User: My starting design is an antibody Fv against 30S ribosomal protein S8 from Halobacteriales.

Target: MDDQAIKNEIVYAMVRKRITGGNKKQVTTIVGMPLPSHLEGRGKALIDDLVQDGVVERYGGGHRANVRLSSLDAGVAYLRANDGEVPFGFE

Starting design: VH: QITLKESGPTLVKPTQTLTLTCTFSGFSPSTKFHRDSWIRQPPGKALEWLALISHDGFATNNPSLKSRLTVTKDTSKNQVVLTMTNMDPVDTATYYCARIEGIPAFNYWGQGTLVTVSS VL: DIQMTQSPSSLSTSVGDRVTITCRASQGIDIFLAWYQQKPGKAPKLLIYEASYLYSGVASRFSGSGSGTDFTFTISSLQPEDVATYFCQQDDDYPYTFGQGTKLEIK

A model of the two together, with the target as the first chain:
Amino acid sequence: MDDQAIKNEIVYAMVRKRITGGNKKQVTTIVGMPLPSHLEGRGKALIDDLVQDGVVERYGGGHRANVRLSSLDAGVAYLRANDGEVPFGFE
Amino acid sequence: QITLKESGPTLVKPTQTLTLTCTFSGFSPSTKFHRDSWIRQPPGKALEWLALISHDGFATNNPSLKSRLTVTKDTSKNQVVLTMTNMDPVDTATYYCARIEGIPAFNYWGQGTLVTVSS
Amino acid sequence: DIQMTQSPSSLSTSVGDRVTITCRASQGIDIFLAWYQQKPGKAPKLLIYEASYLYSGVASRFSGSGSGTDFTFTISSLQPEDVATYFCQQDDDYPYTFGQGTKLEIK
Repeated sequence: MDDQAIKNEIVYAMVRKRITGGNKKQVTTIVGMPLPSHLEGRGKALIDDLVQDGVVERYGGGHRANVRLSSLDAGVAYLRANDGEVPFGFE
Repeated sequence: QITLKESGPTLVKPTQTLTLTCTFSGFSPSTKFHRDSWIRQPPGKALEWLALISHDGFATNNPSLKSRLTVTKDTSKNQVVLTMTNMDPVDTATYYCARIEGIPAFNYWGQGTLVTVSS
Repeated sequence: DIQMTQSPSSLSTSVGDRVTITCRASQGIDIFLAWYQQKPGKAPKLLIYEASYLYSGVASRFSGSGSGTDFTFTISSLQPEDVATYFCQQDDDYPYTFGQGTKLEIK
């Protein structure tokens, strides 16, 4: 499975559900939304890459940490830069 | 105009494995991004979503059937393949392939194929 | 799983009447709901997506509204060709789930 495809699915879900600003979700919730259960572990690890890239911000530690997009615009820009689908209404 | 067509066996015995192929033909007027699904409908009953596969091959299965389902995509053949193991008479249904493309809903459907599971 | 419950299960009314069908989700699904029409022996046909957007080529007598858990589908003036079963479907969360359908007939 392509790690970039997994990251794109996570960011797509976060943009679509407007997970930004005051809207933060636990890492487990974020990876469980778009991914099948056998990829959730890899998805959790790839959250670190998304934070490193600056598109996702983490609040708190461990698997109970909350995350959000830095902004909706950042999420959209990430998808476009990485050949990912942009959700309806954000194009 | 894109068309979708399901192909495969119409009669399957209990415990056998069902393999269905969805073949896409024509051209799509919208983007390269799409999500393809298998959806079934038992006679006289509601539609049940089985699985979805993205344009790049990322698959998600209905958790209630997860261990029985495999969906794969062959972009060179314009095909999406469903494999469903350990068929049972309750799996008797019309099986559809359907596509989400350009908008967030199933805007393209195949005609469906009735699969009967009978001993 | 998000359960979608439609009301009524069946409806018989006259050409020209206003038709209203409701769909209730077992949890909030924002606007992530579509409506489909299905005639006997045929595949479903998309009518409305994201609760209220009319799909291209669909007649303007069809409309949808709602958000959260309660959604409404309306045919403003029933036509003979509208005899079908109508389904709602949520795409907020996996597995995607469909309502049980509303069978519409003309008396």

How does it sit?

Model: All structures and binding effects here are computed, not measured. HC and LC mark the binder's heavy and light chains, unprefixed residues are the target's, and numbering is sequential along each chain.

HC K32 forms a salt bridge with target D83, and HC R35 with E9 and E85, while LC D91 and LC D92 pair with R16 and K17. HC F33 lies against the D83–E85 loop, and HC F58 against M1, E9, L35, P36 and L39. HC P104, LC Y49 and LC E50 gather around F88.

User: Would HC F58→P with LC D92→P likely compromise the binder's hold?

Model: Yes, probably severely. The replacements remove an aromatic ring from CDR-H2 and the CDR-L3 acid that pairs with target K17. No reliable pose emerges, and neither proline can be blamed alone. The start remains the running best.

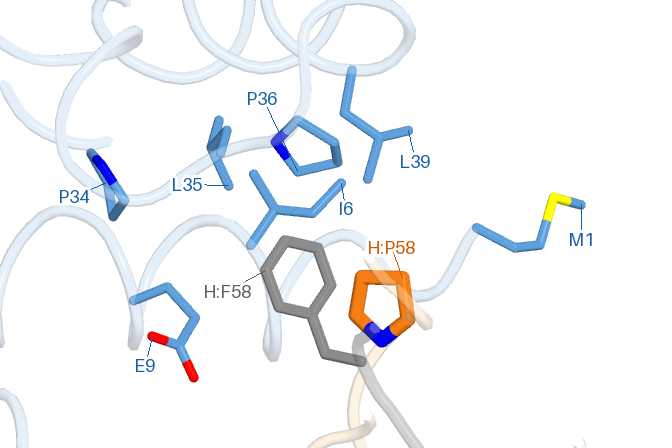
HC F58→P near target M1, E9, L35, P36 and L39, with the old side chain gray, the new one orange and target residues blue. The close-ups each come from a single predicted structure, whose polar contacts are dashed; the description keeps to bonds found in a majority of the models.

User: Compare HC H55→Y with the running best: which binds more tightly?

Model: The variant is predicted to, and it becomes the running best. This CDR-H2 histidine has no consistent contact, whereas tyrosine grazes target E9, G84 and E85. Its longer reach may help.

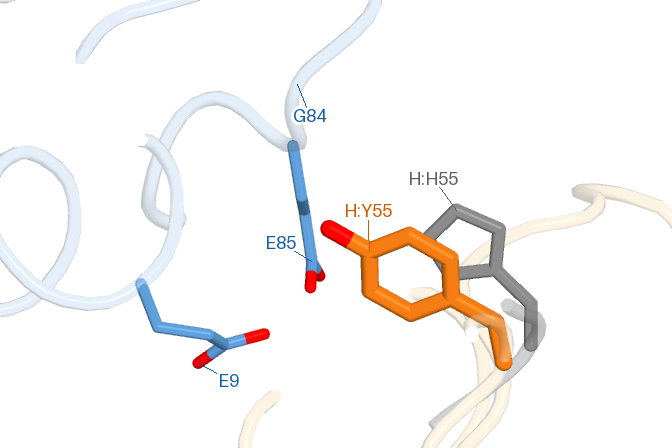
HC H55→Y beside target E9, G84 and E85.

User: Does LC D91→R compromise recognition?

Model: Yes, predicted recognition falls sharply. The CDR-L3 aspartate holds target R16 through a salt bridge and a backbone hydrogen bond. Arginine would probably repel that partner, and the variant cannot be placed reliably.

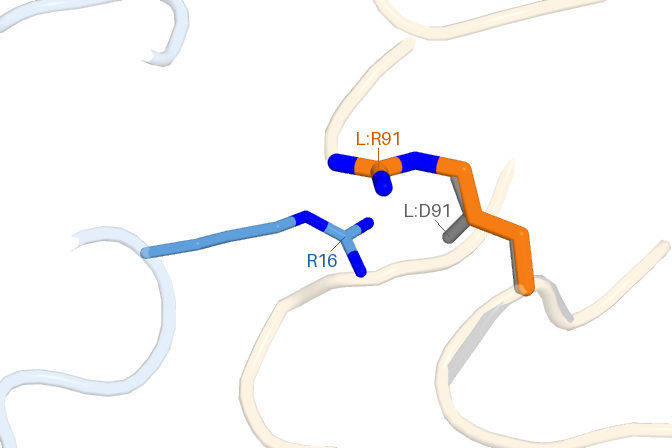
LC D91→R, overlaid on the earlier design's pose, beside target R16.

User: Would LC Y49→W with LC Y53→L likely loosen the hold?

Model: Unlikely; it probably stays about the same, and neither is kept. Tryptophan preserves the framework contact with target F88, while leucine in CDR-L2 loses its own. HC I103 takes over from HC P104 against F88, and contacts around R16 rearrange, so gains may offset losses.

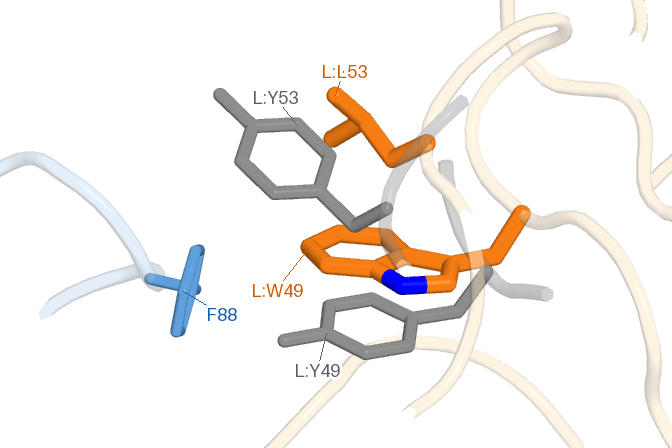
LC Y49→W and LC Y53→L beside target F88.

User: Which binds more tightly, HC P104→V or the running best?

Model: The running best, by a wide predicted margin. Proline rests on target F88, and valine yields no dependable pose. The rigid ring may keep CDR-H3 in shape.

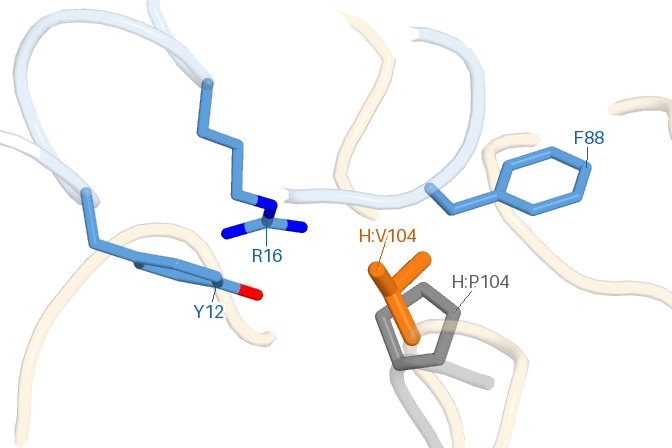
HC P104→V near target Y12, R16 and F88.

User: Does HC F58→I compromise recognition?

Model: No, predicted recognition improves greatly, making this the running best. Isoleucine keeps target P36 and L39 and trades M1 and L35 for A5, I6 and E9. A compact, branched side chain seems to fit that helix better than a ring does.

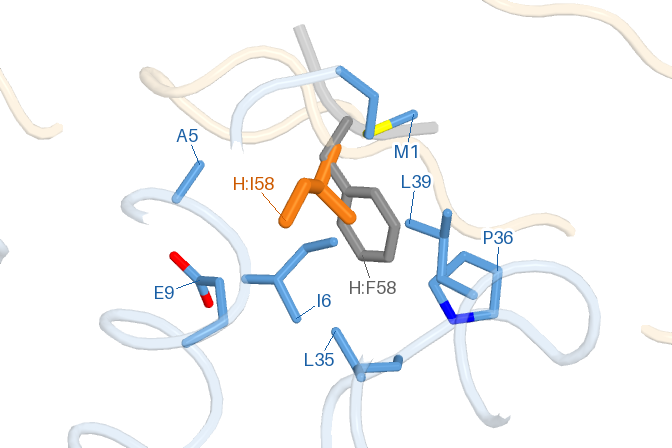
HC F58→I among target M1, A5, I6, E9, L35, P36 and L39.

User: Would HC F33→H with HC D56→R likely weaken the hold?

Model: Yes, a large loss is expected. Histidine in CDR-H1 hydrogen-bonds to target D83, and arginine in CDR-H2 forms salt bridges with D2 and D83. However, HC K32 loses D83 and HC Y55 loses E85, so the new contacts may displace more useful ones.

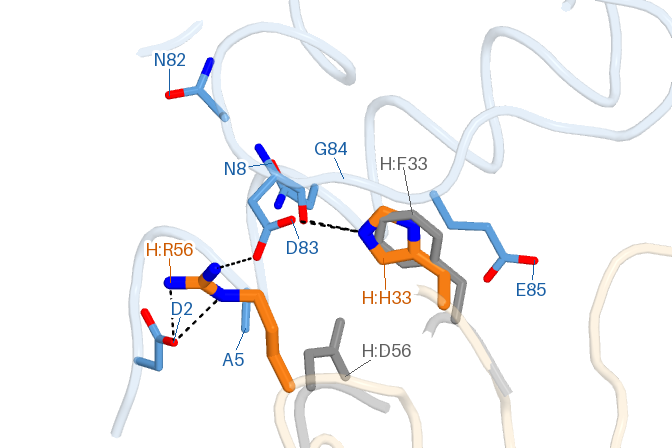
HC F33→H and HC D56→R near target D2, A5, D83 and E85.

User: Between LC F32→E and the running best, which holds tighter?

Model: The running best is predicted to, by far. This CDR-L1 ring lies against target R16, and glutamate forms a salt bridge there instead. An ion pair may not repay the lost packing and the cost of stripping water from a charge.

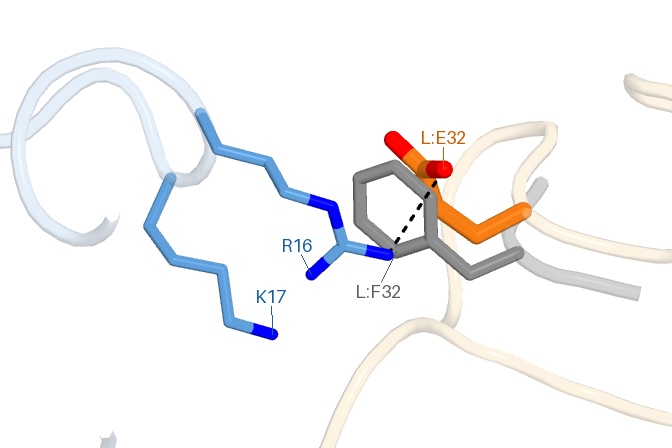
LC F32→E beside target R16 and K17.

User: Does HC R35→I with LC Y53→F compromise recognition?

Model: Yes, heavily in the prediction, which finds no trustworthy pose. Isoleucine cannot make the CDR-H1 salt bridges to target E9 and E85. That seems costlier than losing a hydroxyl from the ring beside F88, though this round cannot separate the two.

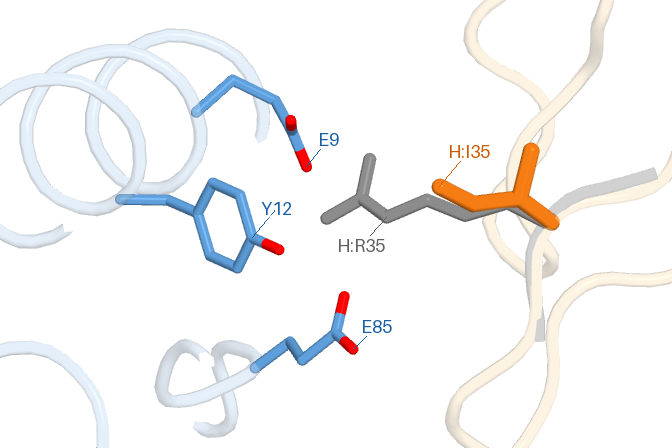
HC R35→I, overlaid on the earlier design's pose, near target E9, Y12 and E85.

User: Would HC S54→T with HC D56→E likely compromise the hold?

Model: Unlikely; it would probably tighten, and both join the running best. Their CDR-H2 contacts are unchanged and do not explain the gain: HC T54 brushes target E9, and HC E56 meets A5 and E9 despite the like charge. Elsewhere, HC R35 now leans on Y12, which may contribute.

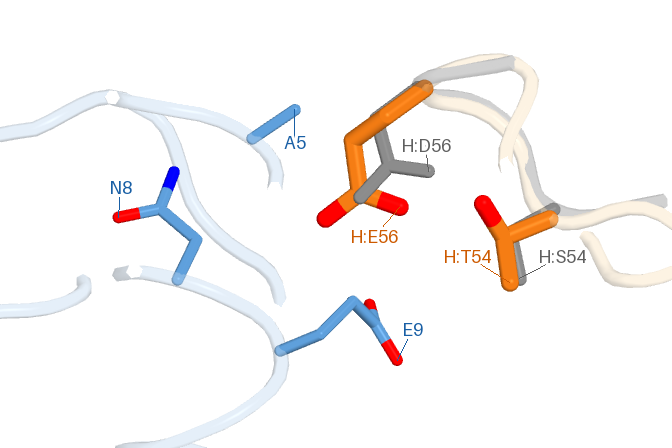
HC S54→T and HC D56→E near target A5, N8 and E9.

User: Compare HC F33→R with the running best: which binds more tightly?

Model: The running best does, as modelled. Arginine exchanges some of the ring's packing for a salt bridge and hydrogen bond with target D83. Again HC K32 loses D83 and HC Y55 loses E85, suggesting that a polar residue here disturbs its neighbours.

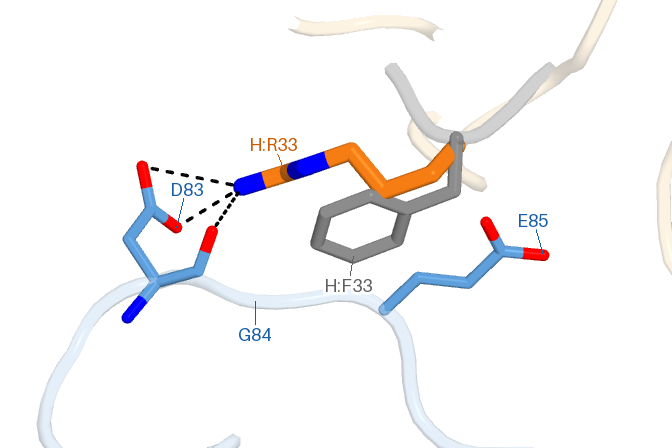
HC F33→R beside target D83, G84 and E85.

User: Does HC I58→Y compromise recognition?

Model: Yes, predicted recognition drops steeply. Tyrosine reaches target L35 but gives up A5, I6 and E9, sitting much as phenylalanine does. HC Y55 also loses E85. Rings appear too bulky to settle against this helix.

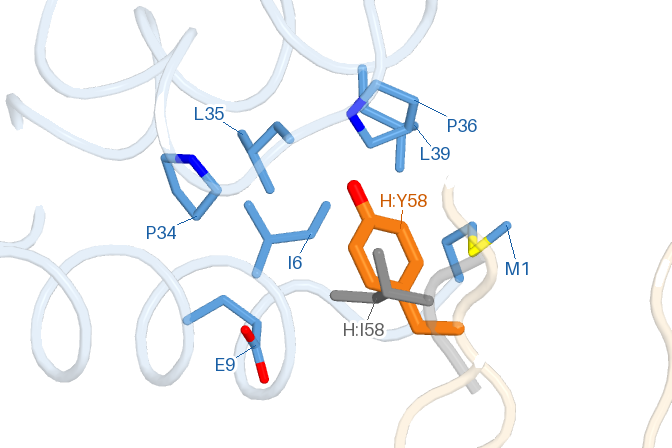
HC I58→Y among target M1, I6, E9, L35, P36 and L39.

User: Would HC T54→Y with HC E56→Y likely loosen the hold?

Model: Yes, probably by a lot. Both tyrosines contact target E9, and HC Y54 hydrogen-bonds to the P34 backbone. Yet HC F33 loses D83 and HC Y55 loses E85, perhaps because the added bulk shifts the binder.

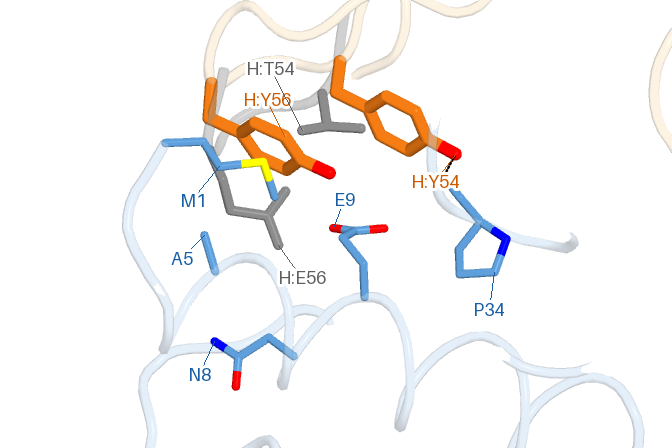
HC T54→Y and HC E56→Y near target M1, E9 and P34.

User: Which binds more tightly, HC R35→N or the running best?

Model: The running best, with a large computed lead. Arginine bridges target E9 and E85 and touches Y12. Asparagine, short and neutral, makes no lasting contact, suggesting that this acidic site needs reach and charge.

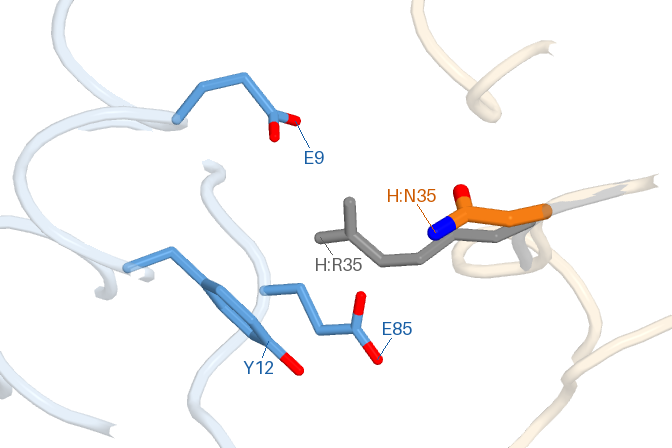
HC R35→N near target E9, Y12 and E85.

User: Does HC R35→Y with HC E56→H compromise recognition?

Model: Yes, the predicted loss is large. Histidine swaps the like-charge contact with target E9 for a hydrogen bond, but tyrosine offers only a hydrogen bond to E85. Losing arginine's salt bridges probably outweighs any relief.

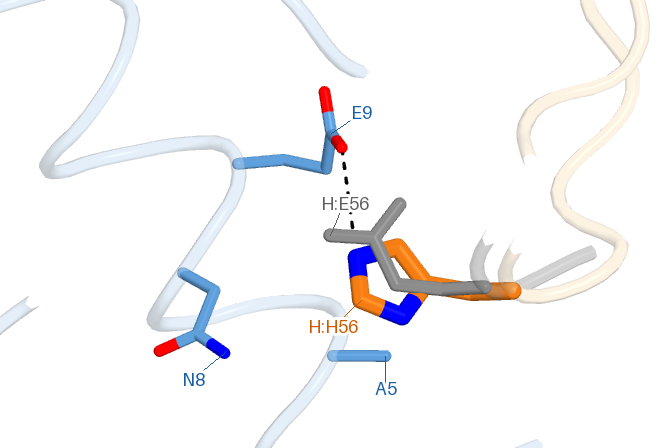
HC E56→H beside target A5, N8 and E9.

User: Would HC R35→K with HC Y55→S likely compromise the hold?

Model: Yes, it is expected to weaken greatly. Lysine keeps the charge but loses the salt bridges and only skims target Y12. Serine loses tyrosine's packing and backbone hydrogen bond with E85. Either replacement, or both, could be responsible.

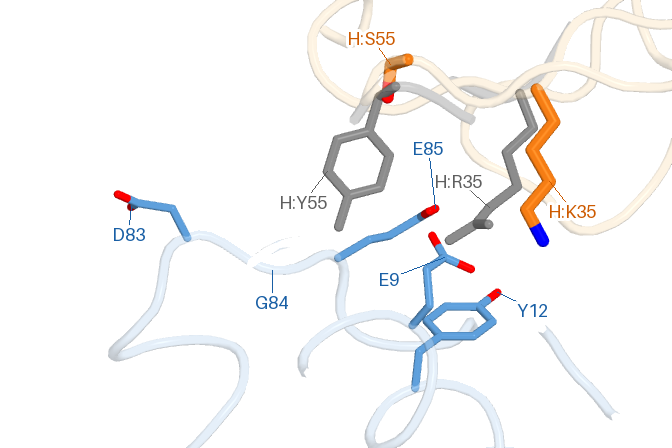
HC R35→K and HC Y55→S near target E9, Y12 and E85.

User: Which design ranks highest overall?

Model: The one carrying HC S54→T, HC H55→Y, HC D56→E and HC F58→I. It is predicted to bind far better than the start, with a confidently modelled interface.

Its sequence: VH: QITLKESGPTLVKPTQTLTLTCTFSGFSPSTKFHRDSWIRQPPGKALEWLALITYEGIATNNPSLKSRLTVTKDTSKNQVVLTMTNMDPVDTATYYCARIEGIPAFNYWGQGTLVTVSS VL: DIQMTQSPSSLSTSVGDRVTITCRASQGIDIFLAWYQQKPGKAPKLLIYEASYLYSGVASRFSGSGSGTDFTFTISSLQPEDVATYFCQQDDDYPYTFGQGTKLEIK

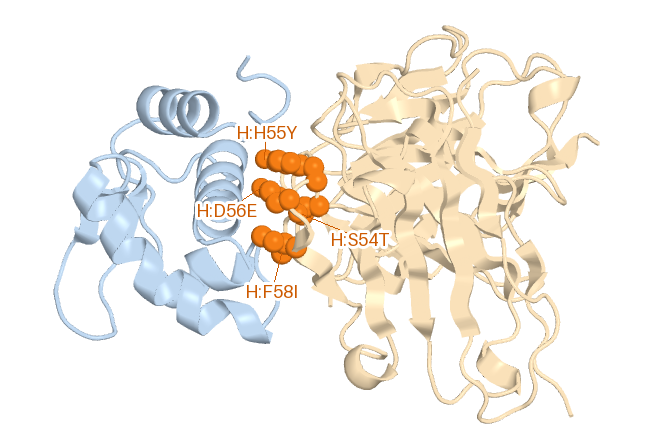
The whole final complex, target pale blue and binder pale orange, with side chains that differ from the start as orange spheres.

User: What does this target want from a binder?

Model: The predictions favor complementary charges: arginine at HC 35 between target E9 and E85, HC K32 against D83, and aspartates at LC 91 and LC 92 facing R16 and K17.

For packing, they favor a branched aliphatic residue at HC 58, tyrosine at HC 55 reaching E85, phenylalanine at HC 33 and LC 32, and proline at HC 104 beside F88. HC T54 and HC E56 are supported only as a pair, and LC 49 and LC 53 tolerate some change.

They disfavor rings at HC 58, paired bulky residues at HC 54 and HC 56, charge reversal at LC 91, and trading either phenylalanine for a charged residue, even when a new salt bridge forms.